Q: The target is the exodeoxyribonuclease 7 small subunit from Pelotomaculum thermopropionicum.

Target sequence: MAEKEMNFEEALARLEAVVKELEDGRLPLQKALELFAEGIGLSRICNRYLEDAEQRIAILTADEKGGVVLRELGPSPAAREDTNDEL

Starting minibinder sequence: SVDEIIEEFKKIEDKGERIYLMREYIKKLAKEIIEEIEKLGDKSEIAKELKKDLREFIKEIDPNPKLLELDIRMFAILKKELRKKRKELNQ

Computed backbone of the complex, before any changes:
Amino acid sequence: MAEKEMNFEEALARLEAVVKELEDGRLPLQKALELFAEGIGLSRICNRYLEDAEQRIAILTADEKGGVVLRELGPSPAAREDTNDEL
Amino acid sequence: SVDEIIEEFKKIEDKGERIYLMREYIKKLAKEIIEEIEKLGDKSEIAKELKKDLREFIKEIDPNPKLLELDIRMFAILKKELRKKRKELNQ
Repeated sequence: MAEKEMNFEEALARLEAVVKELEDGRLPLQKALELFAEGIGLSRICNRYLEDAEQRIAILTADEKGGVVLRELGPSPAAREDTNDEL
Repeated sequence: SVDEIIEEFKKIEDKGERIYLMREYIKKLAKEIIEEIEKLGDKSEIAKELKKDLREFIKEIDPNPKLLELDIRMFAILKKELRKKRKELNQ
């Protein structure tokens, strides 16, 4: 269990859950600090994966096509409008 | 609100400027969080480790916009909770 490293999707999903728990829960301060510290660690893990992918994909640093890599695993939020024109 | 702040960043057309400003905002939030922890006088190991983590984090902020958005939400919420706690102690 502890020997398996989180993959990118797992780390991102947990980071999203951390943010949601911070937003929704009325946590005691100590719990909020602990959860936030976990969130920082998760963000660093995600950054490492993205740095490796950036060397191969180059989508995260250069172009406006930033919507290629991250498949948001949650259900679709309110952004179901199929409008893709900003020409 | 945090949602409104994020929407303002998305209106910035220049991708490089948007990323730069989001990273600067995260650095500002990190400094404010450290200040709030110090004002509370929290000497716990988690508070000490968190301040260290924040100082390291701002050196390596990834330019990925999705991560920047999540970071902003997380940091802004914690700052709000810390200020709320400090207000309670001032009563």

A: All structures here, and all verdicts on whether a mutation helps, harms or maintains binding, are computed rather than measured.

Q: What happens when the binder's methionine 74 changes to tyrosine?

A: The design ranks far worse, so the start remains the current lead. Met74, in helix 4, lies against the target's Leu15, Phe36 and Gly39. Tyrosine also reaches target Val18, Val19 and Leu22 and hydrogen-bonds to the target backbone, but the binder shifts, and its Leu50 loses target Leu33 and Ala37. The rigid ring probably fits only by displacing other parts of the interface.

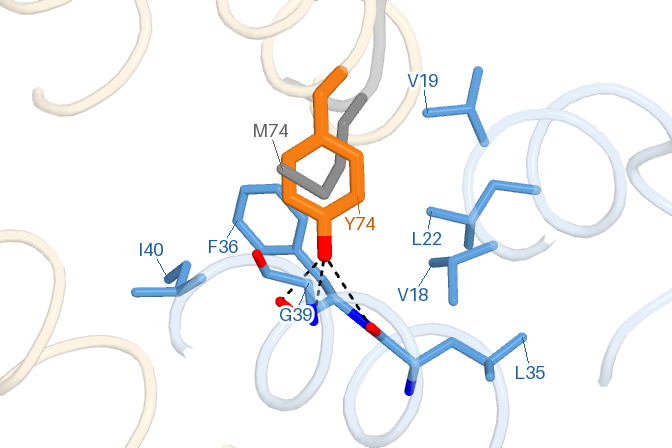
Methionine 74 to tyrosine, with the old side chain gray, the new one orange, and target residues including Leu22, Phe36 and Gly39 blue. Only one of the repeated predictions is pictured each time, with dashes for its possible hydrogen bonds; only those that persist from model to model count as bonds in the text.

Q: What about isoleucine 46 to arginine, lysine 66 to arginine and methionine 74 to tryptophan?

A: This is a far poorer predicted binder and is set aside. In the current lead, Ile46 in helix 3 touches target Leu33 and Glu34, while Lys66 in helix 4 grazes target Glu16. The variant cannot be placed reliably on the target, so its contacts are unknown. Given the tyrosine result, tryptophan's bulk is a likely culprit, though this trial does not isolate it.

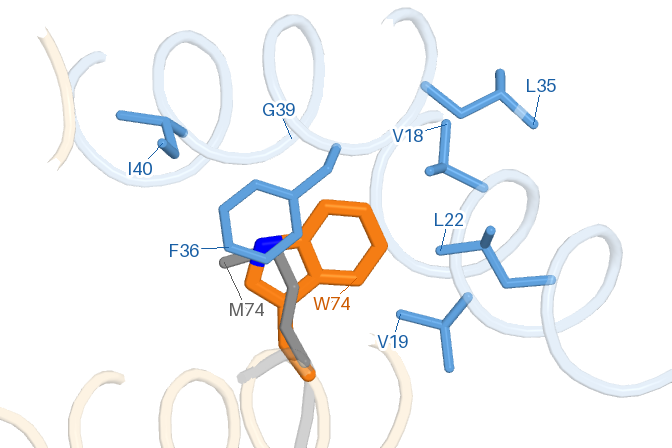
Methionine 74 to tryptophan near target Leu22, Phe36 and Gly39, with the old binder laid onto the new pose.

Q: How do arginine 18 to tyrosine, aspartate 53 to lysine and leucine 67 to valine fare?

A: They underperform in silico and are dropped. Binder position 18, in helix 2, has no steady contact either way. Position 53, in helix 3, moves from target Ile40 to Ala37. In helix 4, the shorter Val67 keeps target Cys46 and Asn47 but trades target Leu50 for Ser43. Reduced hydrophobic packing may explain the decline, though no single mutation can be blamed.

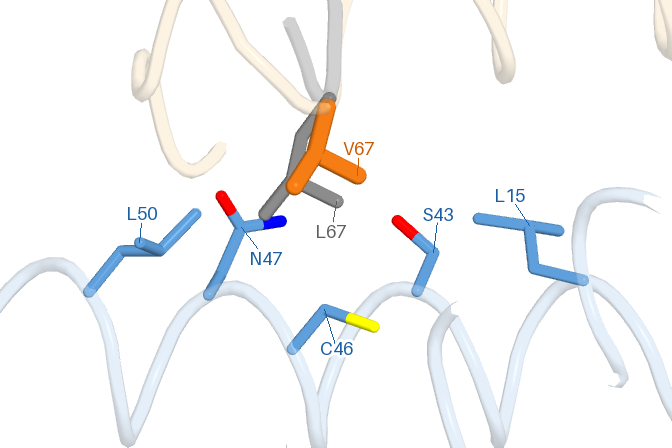
Leucine 67 to valine near target Ser43, Cys46, Asn47 and Leu50, with the old binder laid onto the new pose.

Q: And aspartate 62 to proline, leucine 78 to methionine and glutamate 81 to isoleucine?

A: The modelled interaction gets stronger, and this becomes the current lead. In the binder's loop, Pro62 touches target Asn47 as aspartate does. In helix 4, Met78 keeps target Leu33 and Phe36 and adds Ala32. Ile81 also reaches that alanine, whereas glutamate has no steady partner. Fuller coverage of this nonpolar patch plausibly helps, as might a stiffer loop, but the credit cannot be divided. The gain comes despite a lost salt bridge between binder Arg73 and target Glu23.

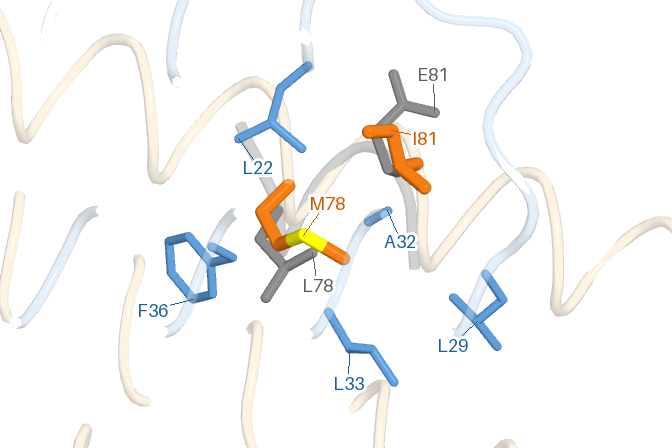
Leucine 78 to methionine and glutamate 81 to isoleucine near target Leu29, Ala32, Leu33 and Phe36.

Q: What does proline 63 to aspartate do?

A: It ranks better and is carried forward. Pro63, in the loop, only brushes target Asn47. Aspartate sits near the like-charged target Glu54, which hardly explains an improvement. Elsewhere, binder Asp53 regains target Ile40, and binder Leu67 gains target Ser43. Removing a proline beside Pro62 may let the loop settle more comfortably.

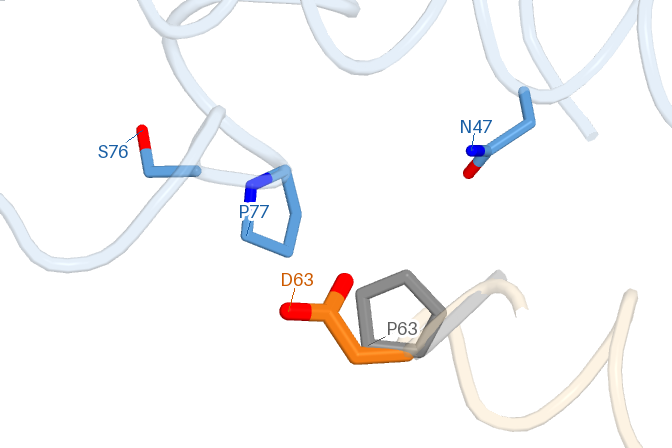
Proline 63 to aspartate, with target Asn47, Ser76 and Pro77.

Q: How about glutamate 60 to leucine?

A: The ranking is about the same, and the current lead stays. This binder loop residue goes from skimming target Arg44 to skimming Asn47, so leucine apparently finds little surface to bury against.

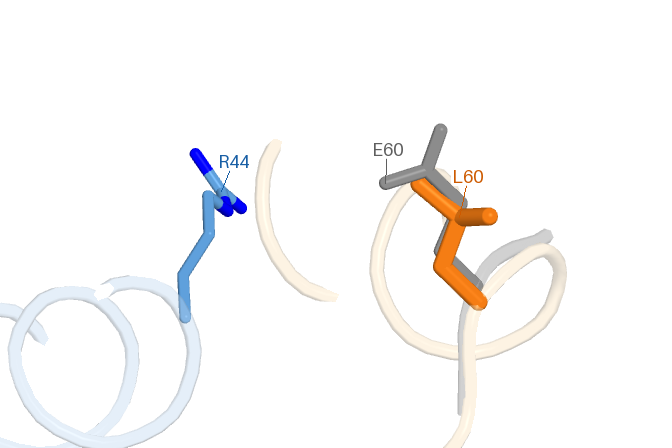
Glutamate 60 to leucine near target Arg44.

Q: What comes of leucine 67 to isoleucine with methionine 74 to serine?

A: The pair performs comparably in silico and is not kept. Ile67 holds target Ser43 and Cys46 and exchanges Asn47 for Leu50. Ser74 retains target Phe36 while giving up Leu15, Val19 and Gly39, and binder Arg73 recovers its salt bridge. Methionine's broad reach seems dispensable, although the mutations could offset each other.

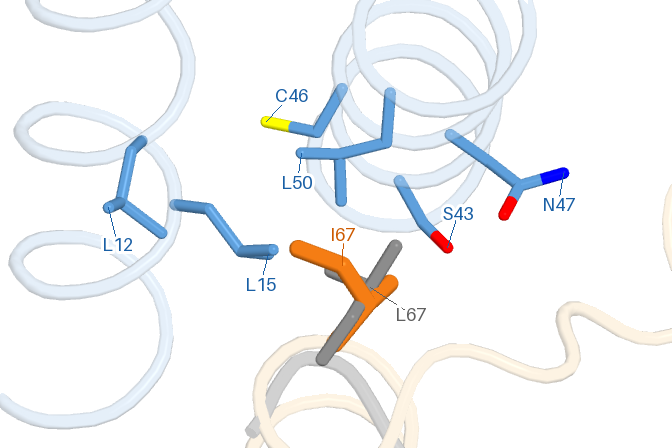
Leucine 67 to isoleucine near target Ser43, Cys46, Asn47 and Leu50.

Q: And asparagine 64 to tyrosine, leucine 67 to serine and leucine 70 to isoleucine?

A: The modelled interaction gets weaker, so none is carried forward. In the loop, Tyr64 extends from target Leu50 to Glu51 and Glu54. Ser67 hydrogen-bonds to target Asn47 but loses leucine's packing against Ser43, Cys46 and Asn47. Ile70, in helix 4, keeps target Leu15 and loses Glu16. As in the valine trial, a smaller residue at 67 accompanies a decline, suggesting that nonpolar bulk matters there, though neither trial isolates it.

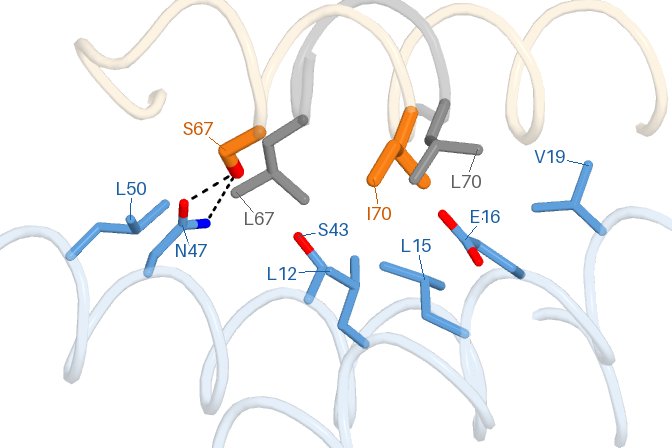
Leucine 67 to serine and leucine 70 to isoleucine near target Leu15, Glu16, Ser43 and Asn47.

Q: What is the effect of glutamate 60 to tyrosine?

A: Predicted binding is essentially unchanged, and glutamate stays. Its faint contact with target Arg44 disappears, and the ring finds no lasting partner. Together with the leucine result, this suggests that binder position 60 is peripheral.

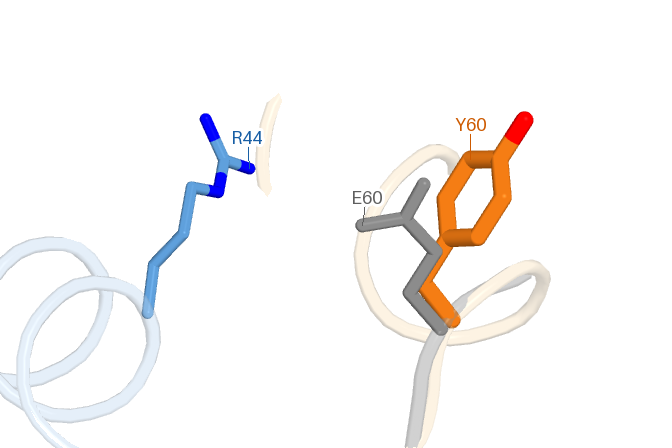
Glutamate 60 to tyrosine, with target Arg44.

Q: How do aspartate 63 to arginine and isoleucine 77 to alanine compare with the current lead?

A: They slightly outperform it in silico, and the variant takes its place. Arg63 lightly touches target Asn47 and removes the like-charge pairing with target Glu54. Ala77, in helix 4, still meets target Leu22 and Glu23, while binder Arg73 regains its salt bridge to that glutamate. Either relief of repulsion or extra room for Arg73 could account for the small gain.

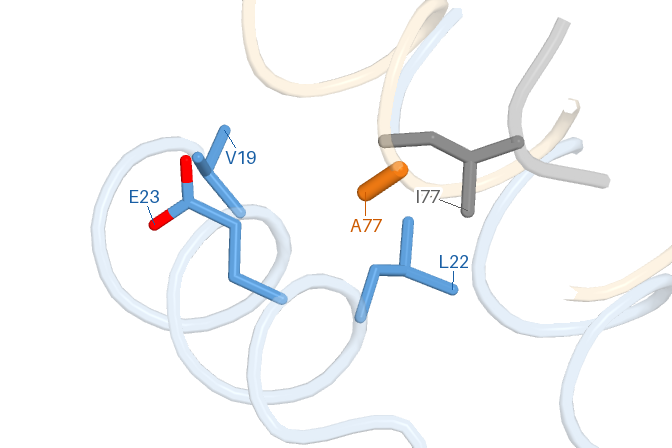
Isoleucine 77 to alanine near target Val19, Leu22 and Glu23.

Q: What about isoleucine 46 to glutamate?

A: It ranks about level and is not adopted. Isoleucine rests against target Leu33 and Glu34, whereas glutamate only grazes Gln30. Binder Arg18 and Met22 pick up Leu87 at the target's very end. Those contacts might compensate, or the packing at 46 may simply contribute little.

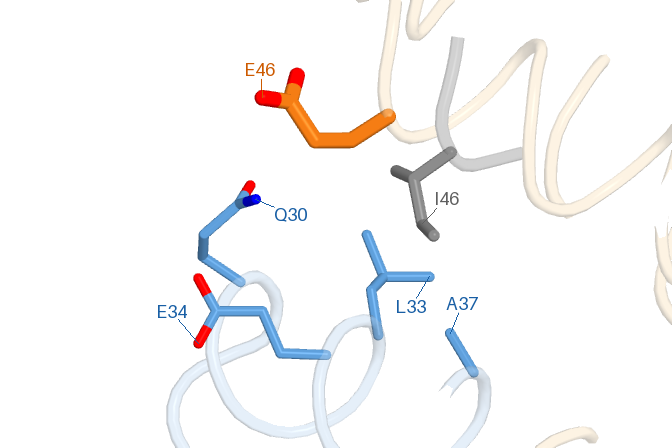
Isoleucine 46 to glutamate near target Gln30, Leu33 and Glu34.

Q: And proline 65 to isoleucine with methionine 74 to leucine?

A: The modelled interaction holds steady, and the current lead stands. Binder position 65, early in helix 4, makes no stable contact with either side chain. Leu74 keeps target Phe36 and Gly39 and swaps Leu15 and Leu22 for Val19. A nonpolar residue of about methionine's size appears to fit comparably.

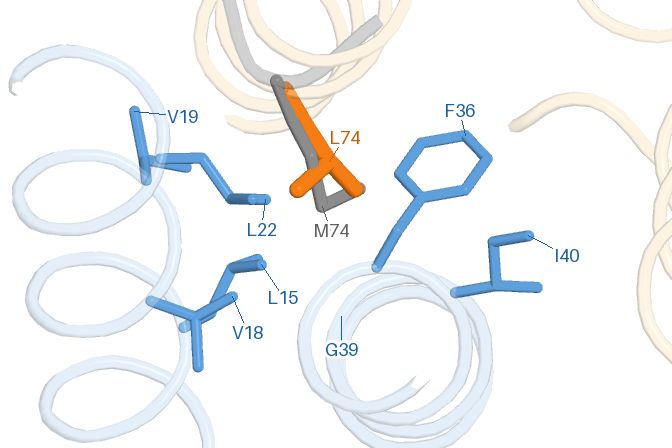
Methionine 74 to leucine near target Leu15, Val19, Phe36 and Gly39.

Q: What does isoleucine 46 to phenylalanine do?

A: It gives a similar predicted binder, so isoleucine remains. The ring keeps target Leu33 and Glu34 and adds Ala37. Elsewhere, binder Arg63 and Lys66 form salt bridges to target Glu51 and Glu16, while some packing is lost. With both glutamate and phenylalanine tolerated, position 46 seems to have little influence.

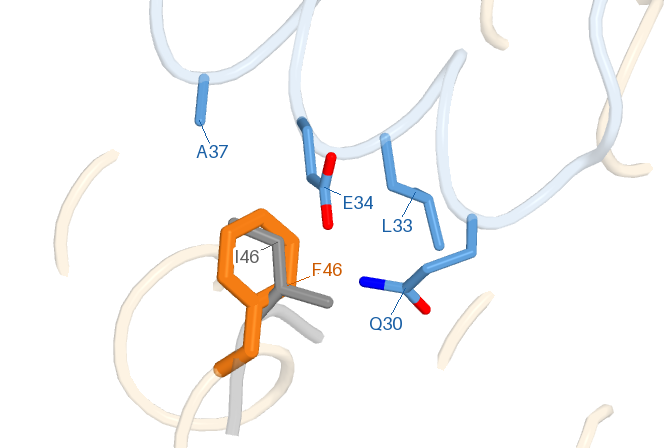
Isoleucine 46 to phenylalanine near target Leu33, Glu34 and Ala37.

Q: How about isoleucine 19 to threonine, asparagine 64 to aspartate and arginine 73 to lysine?

A: The ranking hardly moves, and none is kept. Binder position 19, in helix 2, has no steady contact before or after, and Asp64 meets target Leu50 as asparagine does. Lys73, in helix 4, keeps target Val19 but loses the salt bridge to Glu23. That bridge may be optional, or a new one between binder Lys66 and target Glu16 may make up for it.

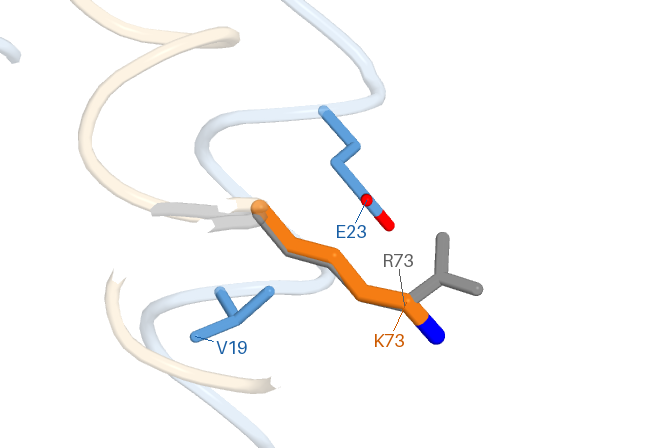
Arginine 73 to lysine near target Val19 and Glu23.

Q: What happens with methionine 74 to alanine?

A: It roughly matches the current lead in silico, and methionine stays. Alanine touches target Phe36 but no longer Leu15, Leu22 or Gly39, while binder Lys15 and Ile19 gain contacts near the target's end. This lone mutation supports the inference that position 74 tolerates a small side chain much more readily than a large aromatic one.

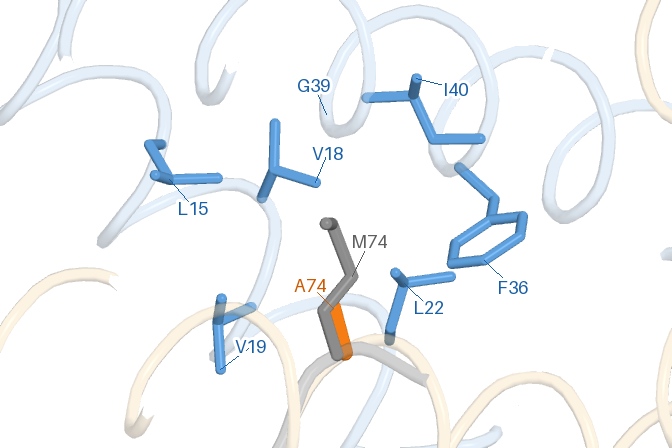
Methionine 74 to alanine near target Leu15, Leu22, Phe36 and Gly39.

Q: And glycine 16 to valine with glutamate 60 to glutamine?

A: Predicted binding stays much the same, so neither is retained. Binder position 16, in helix 2, has no consistent target partner in either form. Gln60 keeps a glancing contact with target Asn47 and adds similarly faint ones with Glu51 and Arg80. The charge at 60 again appears unimportant.

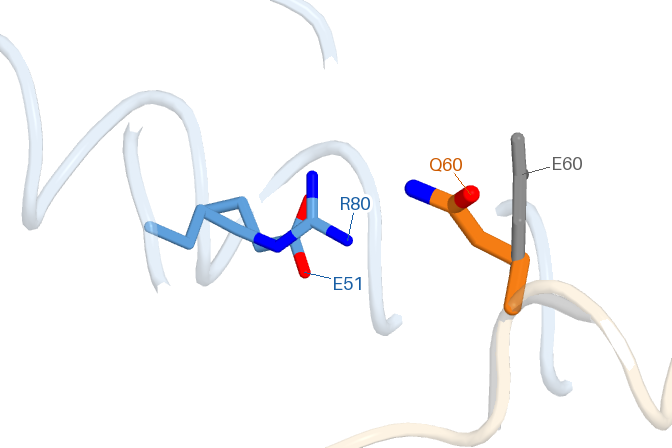
Glutamate 60 to glutamine near target Glu51 and Arg80, with the old binder laid onto the new pose.

Q: What about leucine 50 to phenylalanine, arginine 63 to threonine and lysine 85 to tyrosine?

A: The variant ranks about the same, leaving the current lead in place. Binder Phe50, in helix 3, keeps target Leu33 and Phe36 but loses Ala37. Thr63 brushes target Asn47 as arginine does, and Tyr85, in helix 4, preserves lysine's contact with target Leu29. The replacements cover largely the same surface, which may explain the tie.

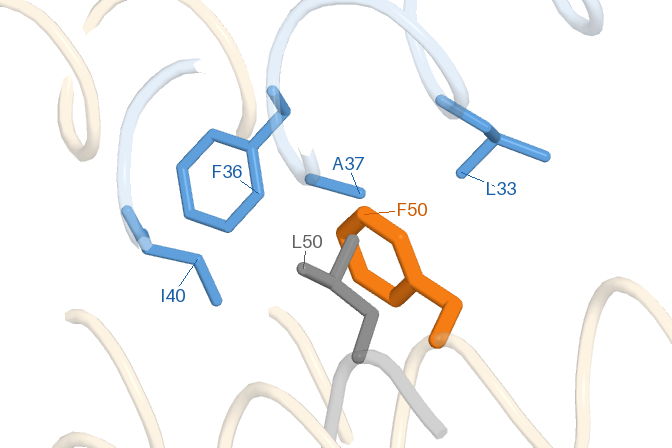
Leucine 50 to phenylalanine near target Leu33, Phe36 and Ala37.

Q: Which design ranks best overall?

A: It is the one that differs from the start by aspartate 62 to proline, proline 63 to arginine, isoleucine 77 to alanine, leucine 78 to methionine and glutamate 81 to isoleucine. It ranks far better than the start, and its interface is predicted with confidence.

Final sequence: SVDEIIEEFKKIEDKGERIYLMREYIKKLAKEIIEEIEKLGDKSEIAKELKKDLREFIKEIPRNPKLLELDIRMFAAMKKILRKKRKELNQ

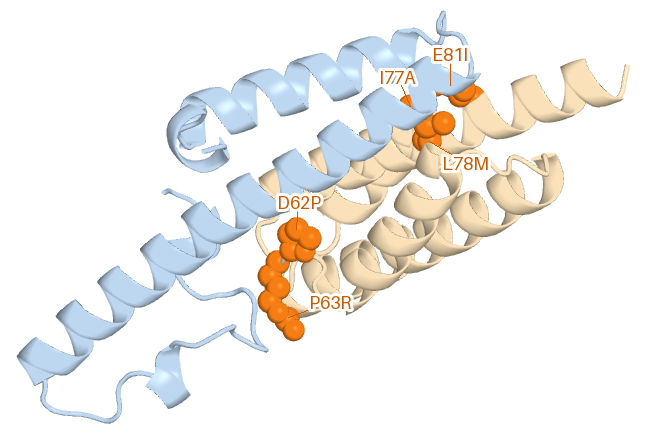
The whole final complex, with the target pale blue, the binder pale orange and the side chains that differ from the start as orange spheres.

Q: What does this target want from a binder?

A: The predictions favor nonpolar coverage of the target's helices around Phe36, supplied by binder Ile33, Leu50, Leu54, Met74, Phe75 and Met78. Met78 and Ile81 extend that coverage to target Ala32, though their benefit is seen only together with Pro62. Near target Cys46, leucine or isoleucine appears to suit binder position 67, while binder Asp71 offers a hydrogen bond to target Ser43, untested by mutation.

Beside Pro62, the predictions favor something other than proline at 63, with no clear need for a particular charge. Alanine suffices at 77, positions 46 and 60 accept varied chemistry, and the salt bridge from Arg73 seems replaceable.

The main thing the predictions disfavor is a large aromatic residue at binder position 74, opposite target Gly39, where methionine, leucine, serine and alanine are all tolerated. Less certainly, they also disfavor shrinking position 67 to valine or serine.